Minibinder design against a Bacteroidia RelE/ParE family toxin

The target was a type II toxin-antitoxin system RelE/ParE family toxin from Bacteroidia.

Target sequence: MRYKVKWTLSAQNDFDLITDYLLENWSDSVLQKFIEITEASIQQIIRFPTLFPIIYKKERVRKCVLTKQNTLYYKIKDSEIQILRIFDTRLNPSKLQF

Starting binder sequence: QSEAAWLAENSPAAIGLRQIADSYRGYDDDDAEYYEWDEEAPSEFFRSLISEGDRAILEYVLEKRAGEFPPRILSLIREALQ

Folding the sequences together gives this model.
């Protein structure tokens, strides 16, 4: 495997807020499923870095829907897969800041 | 049994296919910004599923879940199965 995965501080904070929300408002089972899907999605991106579509052409940011509620945004740079944000899937992509 | 595998199976194949369906949703929507995609990567993914023995789930998608995918992605699945 040639790509390293790097989480930005924003992405780490996004992930922590989602997991805290799921644990507090749903269940440990829902939380564990979200963690598992996120990990599996990142492994898929490592295997096929360009599998998911570019949504911001100038910034080369790609989107990967994790669940009906959460979408992961990433980019590829210098043999790194950079996890940029994890946002509510229903948000207008034009309002995201990277 | 393929429906149950599609819904309950946590295989990389099922996860990847559902994520493709969801991540490419809206590409035919006039409100979505139309961005670049790499058709080679989905094609490579579908071919890898076939080589790894997961042809049946691709056939299931074309038969029972086609409405969940953009037409161009369905075309790539059909090309991989030929």
């Amino acid at each position: 495997m040639r790509y390293k995965v790097k989480w930005t501080l924003s992405a780490q904070n996004d992930f922590d807020l989602i997991t805290d929300y799921l644990l507090e408002n749903w269940s440990d089972s829902v939380l564990q499923k979200f963690i598992e899907i996120t990990e599996a999605s990142i492994q898929q991106i490592i295997r096929f870095p360009t599998l998911f579509p570019i949504i911001y052409k100038k910034e080369r940011v790609r989107k990967c829907v994790l669940t009906k509620q959460n979408t992961l945004y990433y980019k590829i740079k210098d043999s790194e897969i950079q996890i940029l944000r994890i946002f509510d899937t229903r948000l207008n992509p034009s309002k995201l800041q990277f | 049994q393929s429906e149950a595998a599609w819904l309950a199976e946590n295989s990389p194949a099922a996860i990847g296919l559902r994520q493709i369906a969801d991540s490419y949703r809206g590409y035919d929507d006039d409100d979505a910004e139309y961005y670049e995609w790499d058709e080679e990567a989905p094609s490579e993914f579908f071919r890898s599923l076939i080589s790894e023995g997961d042809r049946a789930i691709l056939e299931y998608v074309l038969e029972k879940r086609a409405g969940e995918f953009p037409p161009r992605i369905l075309s790539l699945i059909r090309e991989a199965l030929q």

Nothing was measured in the lab: all structures were predicted, and each effect was judged from the computed interface.

Round 1 tried Tyr24Phe in the binder's second helix. Tyr24 lay against target Phe52 and Pro53 and hydrogen-bonded to the backbone of target Leu51. The variant ranked about the same as the start and was not kept. Phe24, lacking the hydroxyl, retained only the Pro53 contact, while binder Gln19 gained a hydrogen bond to the backbone of target Val65, which may have offset the loss.

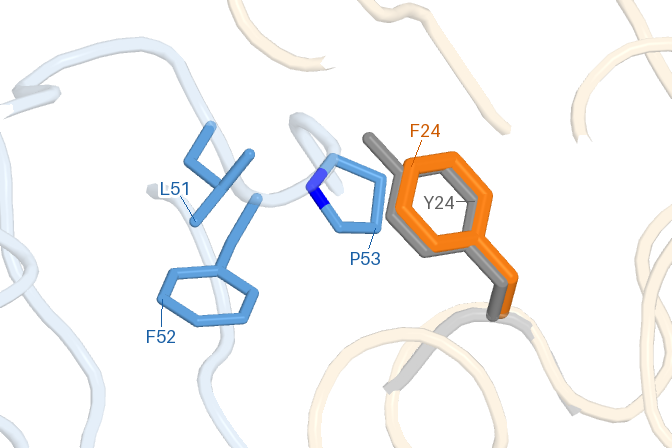
Tyr24Phe, with the old side chain in gray, the new one in orange and target Leu51, Phe52 and Pro53 in blue. These views use one predicted model apiece and draw its polar contacts as dashes; the description keeps to bonds found in a majority of the models.

In round 2 the edit was Glu44Gln, in the fourth helix, where the binder's glutamate rested on target Phe48. It ranked better and became the best design so far. Binder Gln44 still touched Phe48, and a neutral amide probably suited that aromatic surface better than a negative charge. Contacts also moved elsewhere, including a new hydrogen bond from binder Gln19 to the backbone of target Val65.

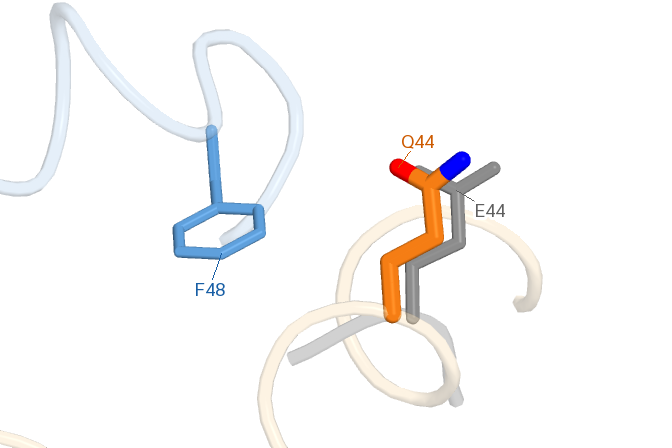
Glu44Gln beside target Phe48.

Round 3 added Tyr24Phe and Glu33Asp to that design. Binder Tyr24 contacted target Leu51, Phe52 and Pro53, while Glu33, in the binder's third helix, only grazed target Lys57. The pair ranked worse. Phe24 again held on to Pro53 alone, and Asp33 stayed at the fringe of Lys57. Since Tyr24Phe had been neutral earlier, the cost may have come from aspartate's poorer fit to a helix, or from the combination in this new background.

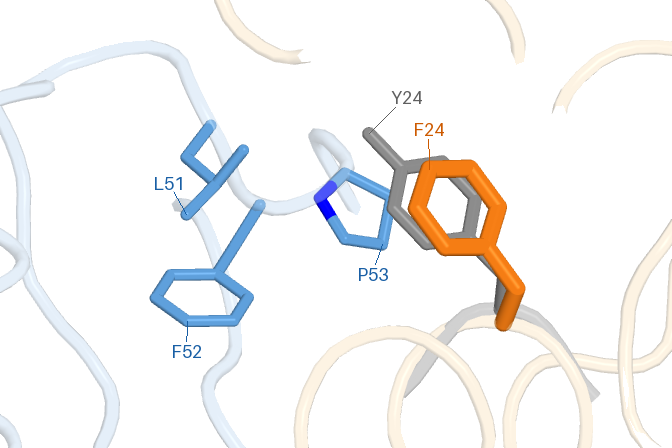
Tyr24Phe with target Leu51, Phe52 and Pro53.

Round 4 combined Ile20Val in the second helix with Ala41Ile in the fourth. The old residues touched target Leu51 and Thr50, respectively. This design ranked worse than the best so far. Val20 still reached Leu51, and Ile41 touched both target residues, but binder Asp38 lost its hydrogen bond to Thr50. A branched side chain at position 41 may have crowded that site, although the two edits were not separated.

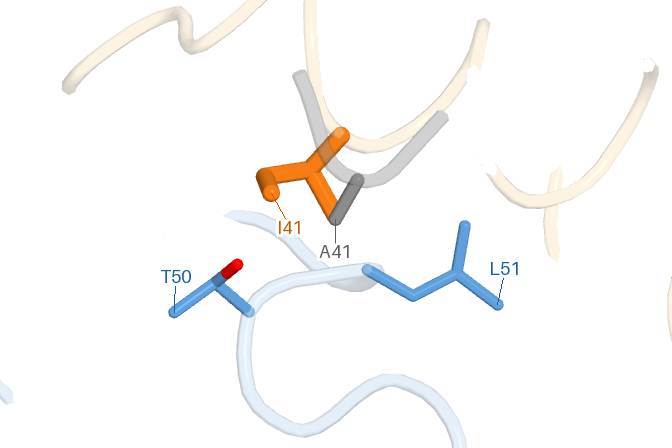
Ala41Ile next to target Thr50 and Leu51.

Tyr35Phe and Asp38Ala came together in round 5. Binder Tyr35, in the third helix, leaned on target Ile55, and Asp38, in the following loop, touched and hydrogen-bonded to target Thr50. The result ranked worse. Phe35 had no lasting contact with the target, and Ala38 merely brushed Thr50. A methyl group cannot accept a hydrogen bond as a carboxylate does, so the lost bond was a plausible cause, with the share of Tyr35Phe unknown.

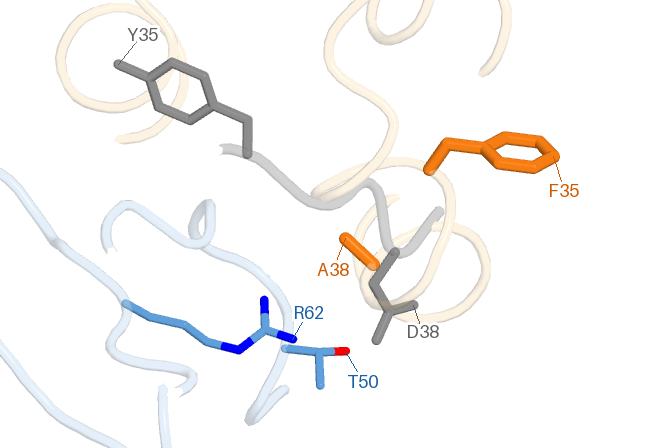
Tyr35Phe and Asp38Ala with target Thr50 and Arg62, the old binder overlaid on the new pose.

Round 6 replaced two aromatic residues through Tyr24Ala and Phe45Leu. Binder Tyr24 covered target Leu51 to Pro53, and Phe45, in the fourth helix, sat against the target's Gln44, Phe48 and Leu51. The variant ranked far worse. Ala24 made no stable contact and Leu45 reached only Leu51. The binder shifted, bringing its N-terminal end against target Trp26, Ser27 and Val30. One or both rings had probably helped hold it in place.

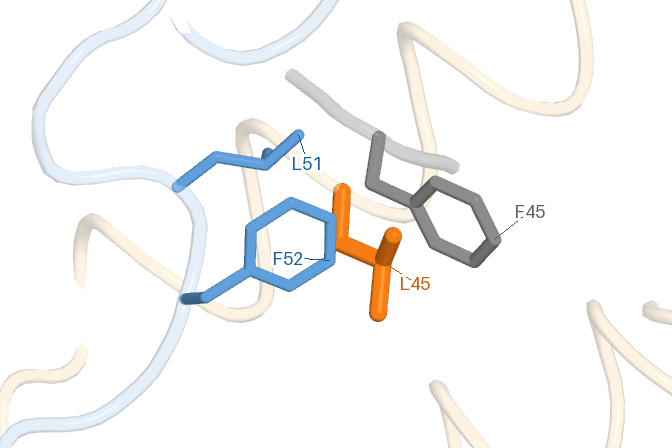
Phe45Leu with target Leu51 and Phe52, the old binder overlaid on the new pose.

Round 7 made the single edit Phe45Asn, at the ring that spanned target Gln44, Phe48 and Leu51. This ranked far worse than the best design so far. Asn45 touched only Leu51, and the binder moved much as in round 6, with its Ile20 leaving target Leu51. Replacing Phe45 was therefore enough to disturb the modelled interface, likely because a smaller side chain could not cover this largely hydrophobic patch.

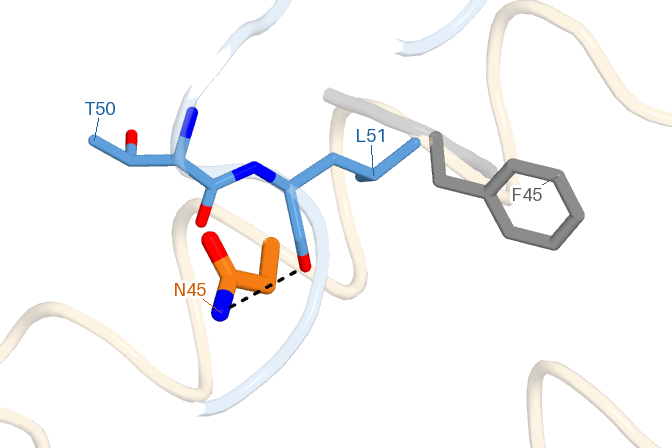
Phe45Asn with target Thr50 and Leu51, the old binder superimposed on the new pose.

In round 8, Ala41Gly and Pro42Asp changed neighbors in the fourth helix that had rested on target Thr50 and Leu51, respectively. Together they ranked far worse. The binder could not be placed reliably, so there were no new contacts to interpret. Glycine may have loosened the helix, and aspartate may have put a charge against the nonpolar leucine, but neither edit could be singled out.

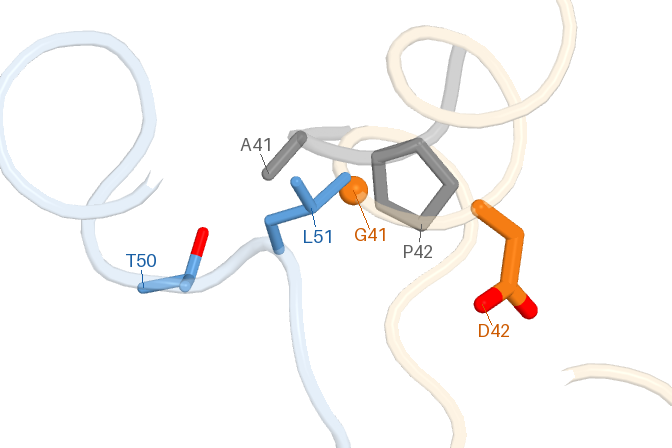
Ala41Gly and Pro42Asp with target Thr50 and Leu51.

Round 9 put Gln19Trp and Asp22Tyr into the second helix. Binder Gln19 touched target Phe52 and hydrogen-bonded to target Ser41 and the Val65 backbone, while binder Asp22 lay against Val65. The design ranked worse. Trp19 spread over target Ile37, Ala40, Ser41, Gln44, Phe52 and Leu66 and bonded to the Leu66 backbone, and Tyr22 covered target Val65 to Thr67. Both of the glutamine's hydrogen bonds were gone, and the broader contact perhaps failed to make up for them.

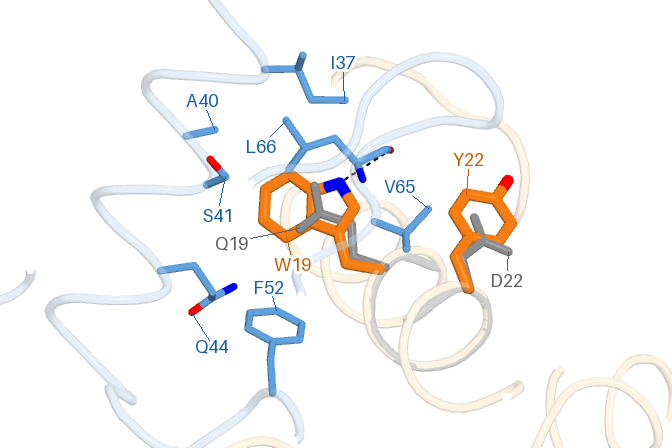
Gln19Trp and Asp22Tyr among target Ile37, Ala40, Ser41, Gln44, Phe52, Val65 and Leu66.

Round 10 tested Ser23Phe in the same helix, where the serine touched target Pro53 and hydrogen-bonded to the backbone of target Val65. The ranking hardly moved, and the edit was not carried forward. Phe23 met target Phe52, Pro53, Ile55 and Lys63, but the serine's bond disappeared, and binder Tyr24 lost its hold on target Leu51 and Phe52. The ring seemed to trade old contacts for new ones of similar value.

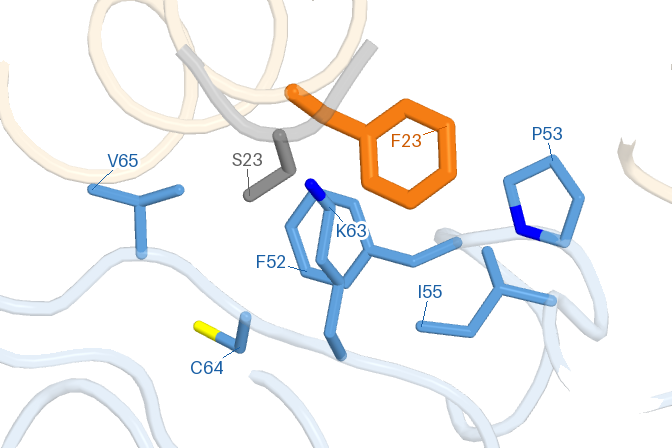
Ser23Phe with target Phe52, Pro53, Ile55, Lys63, Cys64 and Val65.

Round 11 tried Ala41Val alone, at the binder alanine that sat against target Thr50. It ranked far worse. Val41 touched target Thr50 and Leu51, but the binder shifted and its Asp38 lost the hydrogen bond to Thr50. That bond had also broken in round 4, suggesting that side chains branched close to the backbone fit poorly here. The contacts did not explain why the smaller valine disturbed the pose more than isoleucine had alongside Ile20Val.

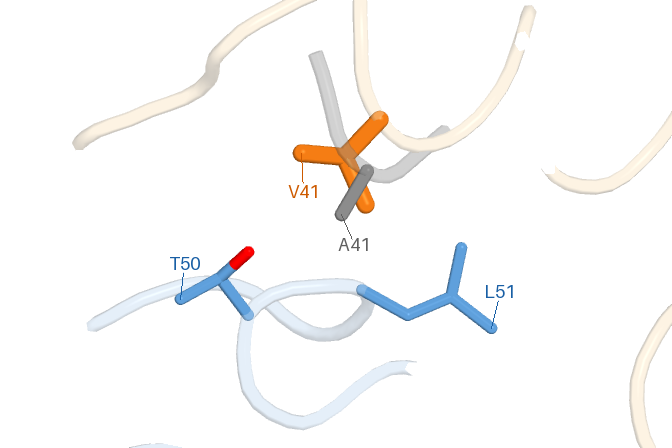
Ala41Val beside target Thr50 and Leu51.

Round 12 paired Tyr35Lys with Glu52Ala. Binder Tyr35 touched target Ile55, and Glu52, in the binder's fourth helix, formed a salt bridge with target Arg47. The variant ranked level with the best design so far and was set aside. Neither new residue kept a steady contact, so both old interactions appeared dispensable. By inference, that made Asp38Ala the likelier source of the drop in round 5.

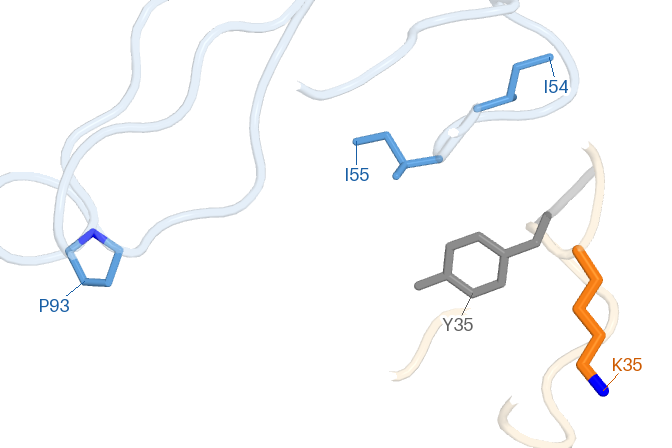
Tyr35Lys with target Ile54, Ile55 and Pro93.

The edit in round 13 was Glu33Tyr, in the third helix, where the glutamate only skimmed target Lys57. It ranked about the same and was not adopted. Tyr33 found no consistent partner on the target, so the position probably lay too far out for an aromatic ring to contribute.

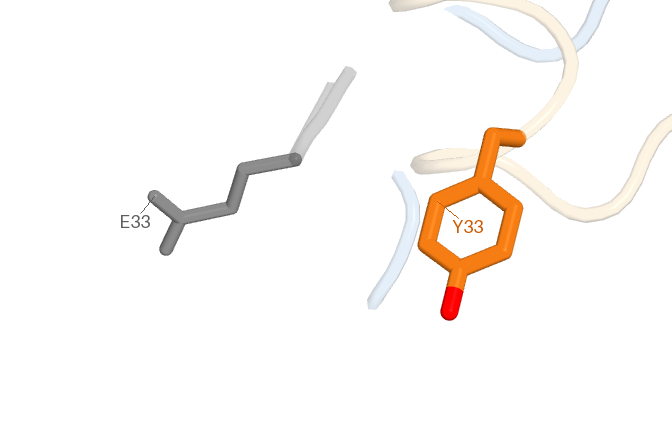
Glu33Tyr, the old binder overlaid on the new pose, with no target residue near enough to draw.

Round 14 combined Ser23Gln and Gln44Trp. Binder Ser23 contacted target Pro53 and the Val65 backbone, and binder Gln44 rested on target Phe48. This combination ranked far worse, and the prediction gave no dependable arrangement of the two chains. Both edits added bulk. Because position 23 had tolerated phenylalanine, crowding by the tryptophan was a reasonable guess, though neither edit was tried alone.

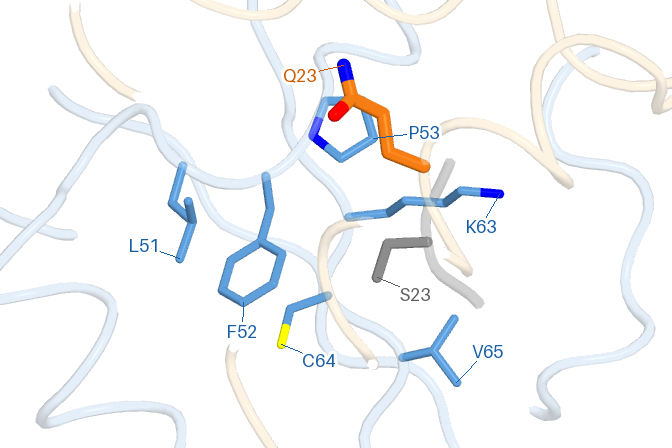
Ser23Gln with target Leu51 to Pro53 and Lys63 to Val65, the variant overlaid on the earlier design's pose.

Round 15 made Glu9Gln in a binder loop, where the glutamate lay against target Lys33 and formed a salt bridge with it. The rank was essentially unchanged, so Glu9 stayed. The salt bridge vanished with the charge, but the backbones of binder Ala8 and Gln9 hydrogen-bonded to Lys33, which may have compensated.

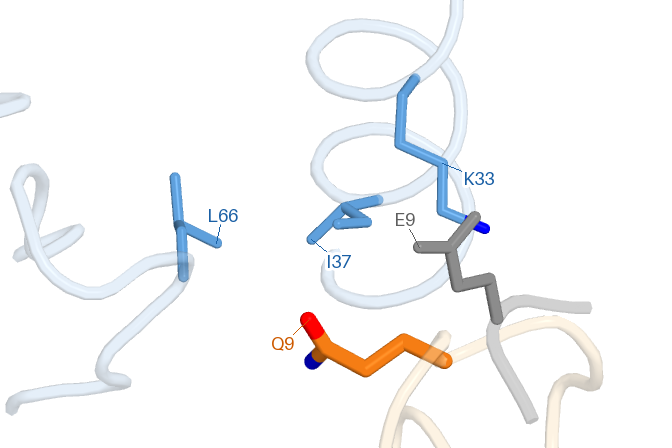
Glu9Gln with target Lys33, Ile37 and Leu66.

Round 16 reversed the same charge with Glu9Arg, again replacing the salt-bridge partner of target Lys33. This too ranked about the same and was not kept. The two backbone hydrogen bonds to Lys33 reappeared, and Arg9 also reached target Ile37 and bonded to the backbone of target Leu66. With negative, neutral and positive residues ranking alike, charge seemed to matter little here.

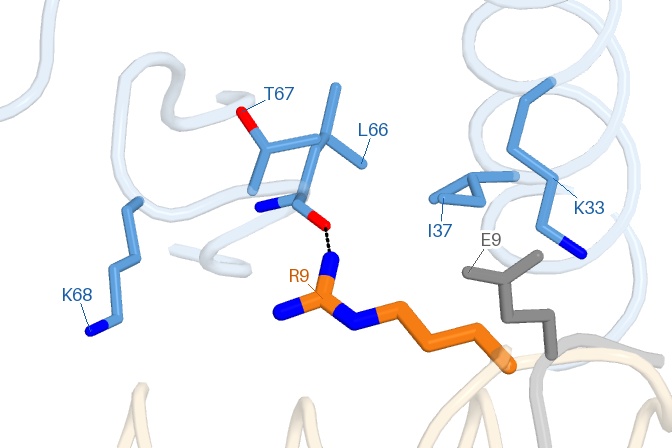
Glu9Arg with target Lys33, Ile37, Leu66, Thr67 and Lys68.

In round 17, Glu36Asp shortened a binder loop residue that touched target Ile54 and Lys57 and formed a salt bridge with target Arg60. It ranked on a par with the best design so far, which stayed in place. Asp36 lost the salt bridge, kept the other two contacts and gained a backbone-to-backbone hydrogen bond with Ile54. Binder Tyr35 and Trp37 also settled against target Pro53, so gains and losses may have balanced.

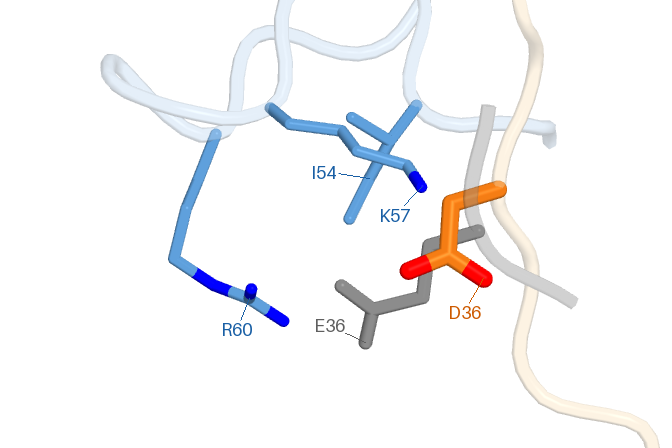
Glu36Asp with target Ile54, Lys57 and Arg60.

Round 18 brought together Ala32Tyr and Gln44Ala. Binder Ala32, in the third helix, had no regular contact with the target, while binder Gln44 lay on target Phe48. The pair ranked better, and both edits were kept. Tyr32 made no stable contact either, and Ala44 still touched Phe48. A small nonpolar side chain may have suited that ring, but the contacts did not explain the gain, and neither edit could be credited alone.

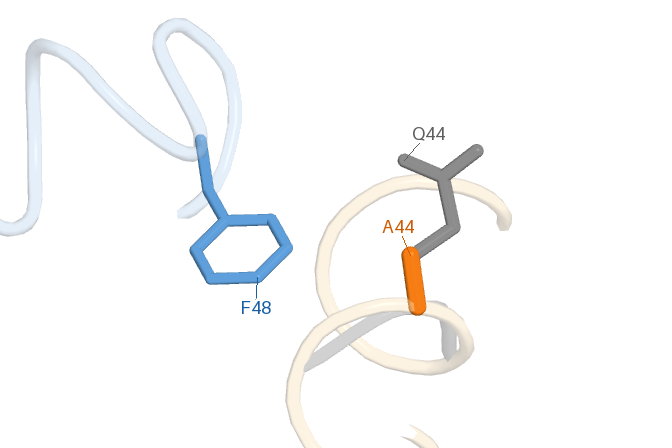
Gln44Ala beside target Phe48.

The best design overall was the one from round 18. It differed from the start by Ala32Tyr and Glu44Ala, the latter reached by way of glutamine. It ranked far better than the starting design, and its interface was predicted with confidence.

Final binder sequence: QSEAAWLAENSPAAIGLRQIADSYRGYDDDDYEYYEWDEEAPSAFFRSLISEGDRAILEYVLEKRAGEFPPRILSLIREALQ

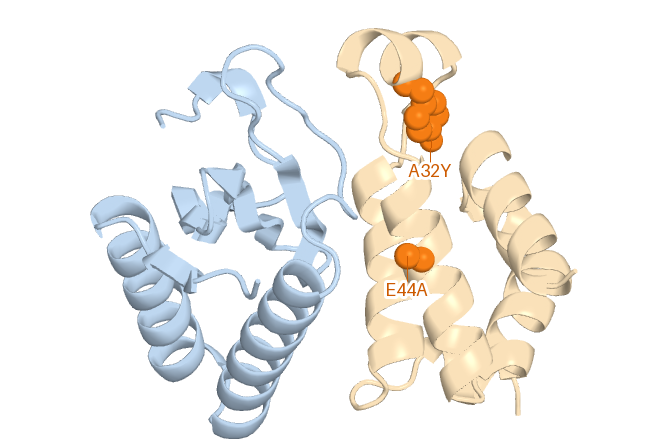
The final complex, with the target in pale blue, the binder in pale orange and the side chains changed by Ala32Tyr and Glu44Ala as orange spheres.

Overall, the predictions favored a binder whose second and fourth helices covered the target's largely hydrophobic stretch from Phe48 to Pro53. In the fourth helix, the clearest preferences were for the aromatic Phe45 against target Gln44, Phe48 and Leu51, and the small Ala41 against target Thr50. Binder position 44 did best with an uncharged residue of modest or small size beside target Phe48. Binder Ile20, Pro42 and Tyr24 supplied nonpolar contact with target Leu51 to Pro53, while binder Asp38 and Gln19 supplied polar side chains that hydrogen-bonded to target Thr50 and Ser41, respectively. The case for keeping these five rested mainly on paired edits.

The predictions disfavored leucine or asparagine at binder position 45, branched residues at 41, and the pairs Ala41Gly with Pro42Asp, Gln19Trp with Asp22Tyr, and Ser23Gln with Gln44Trp. They were largely indifferent to the salt bridges made by binder Glu9, Glu36 and Glu52, and they did not reward larger side chains that added contact at the expense of existing hydrogen bonds.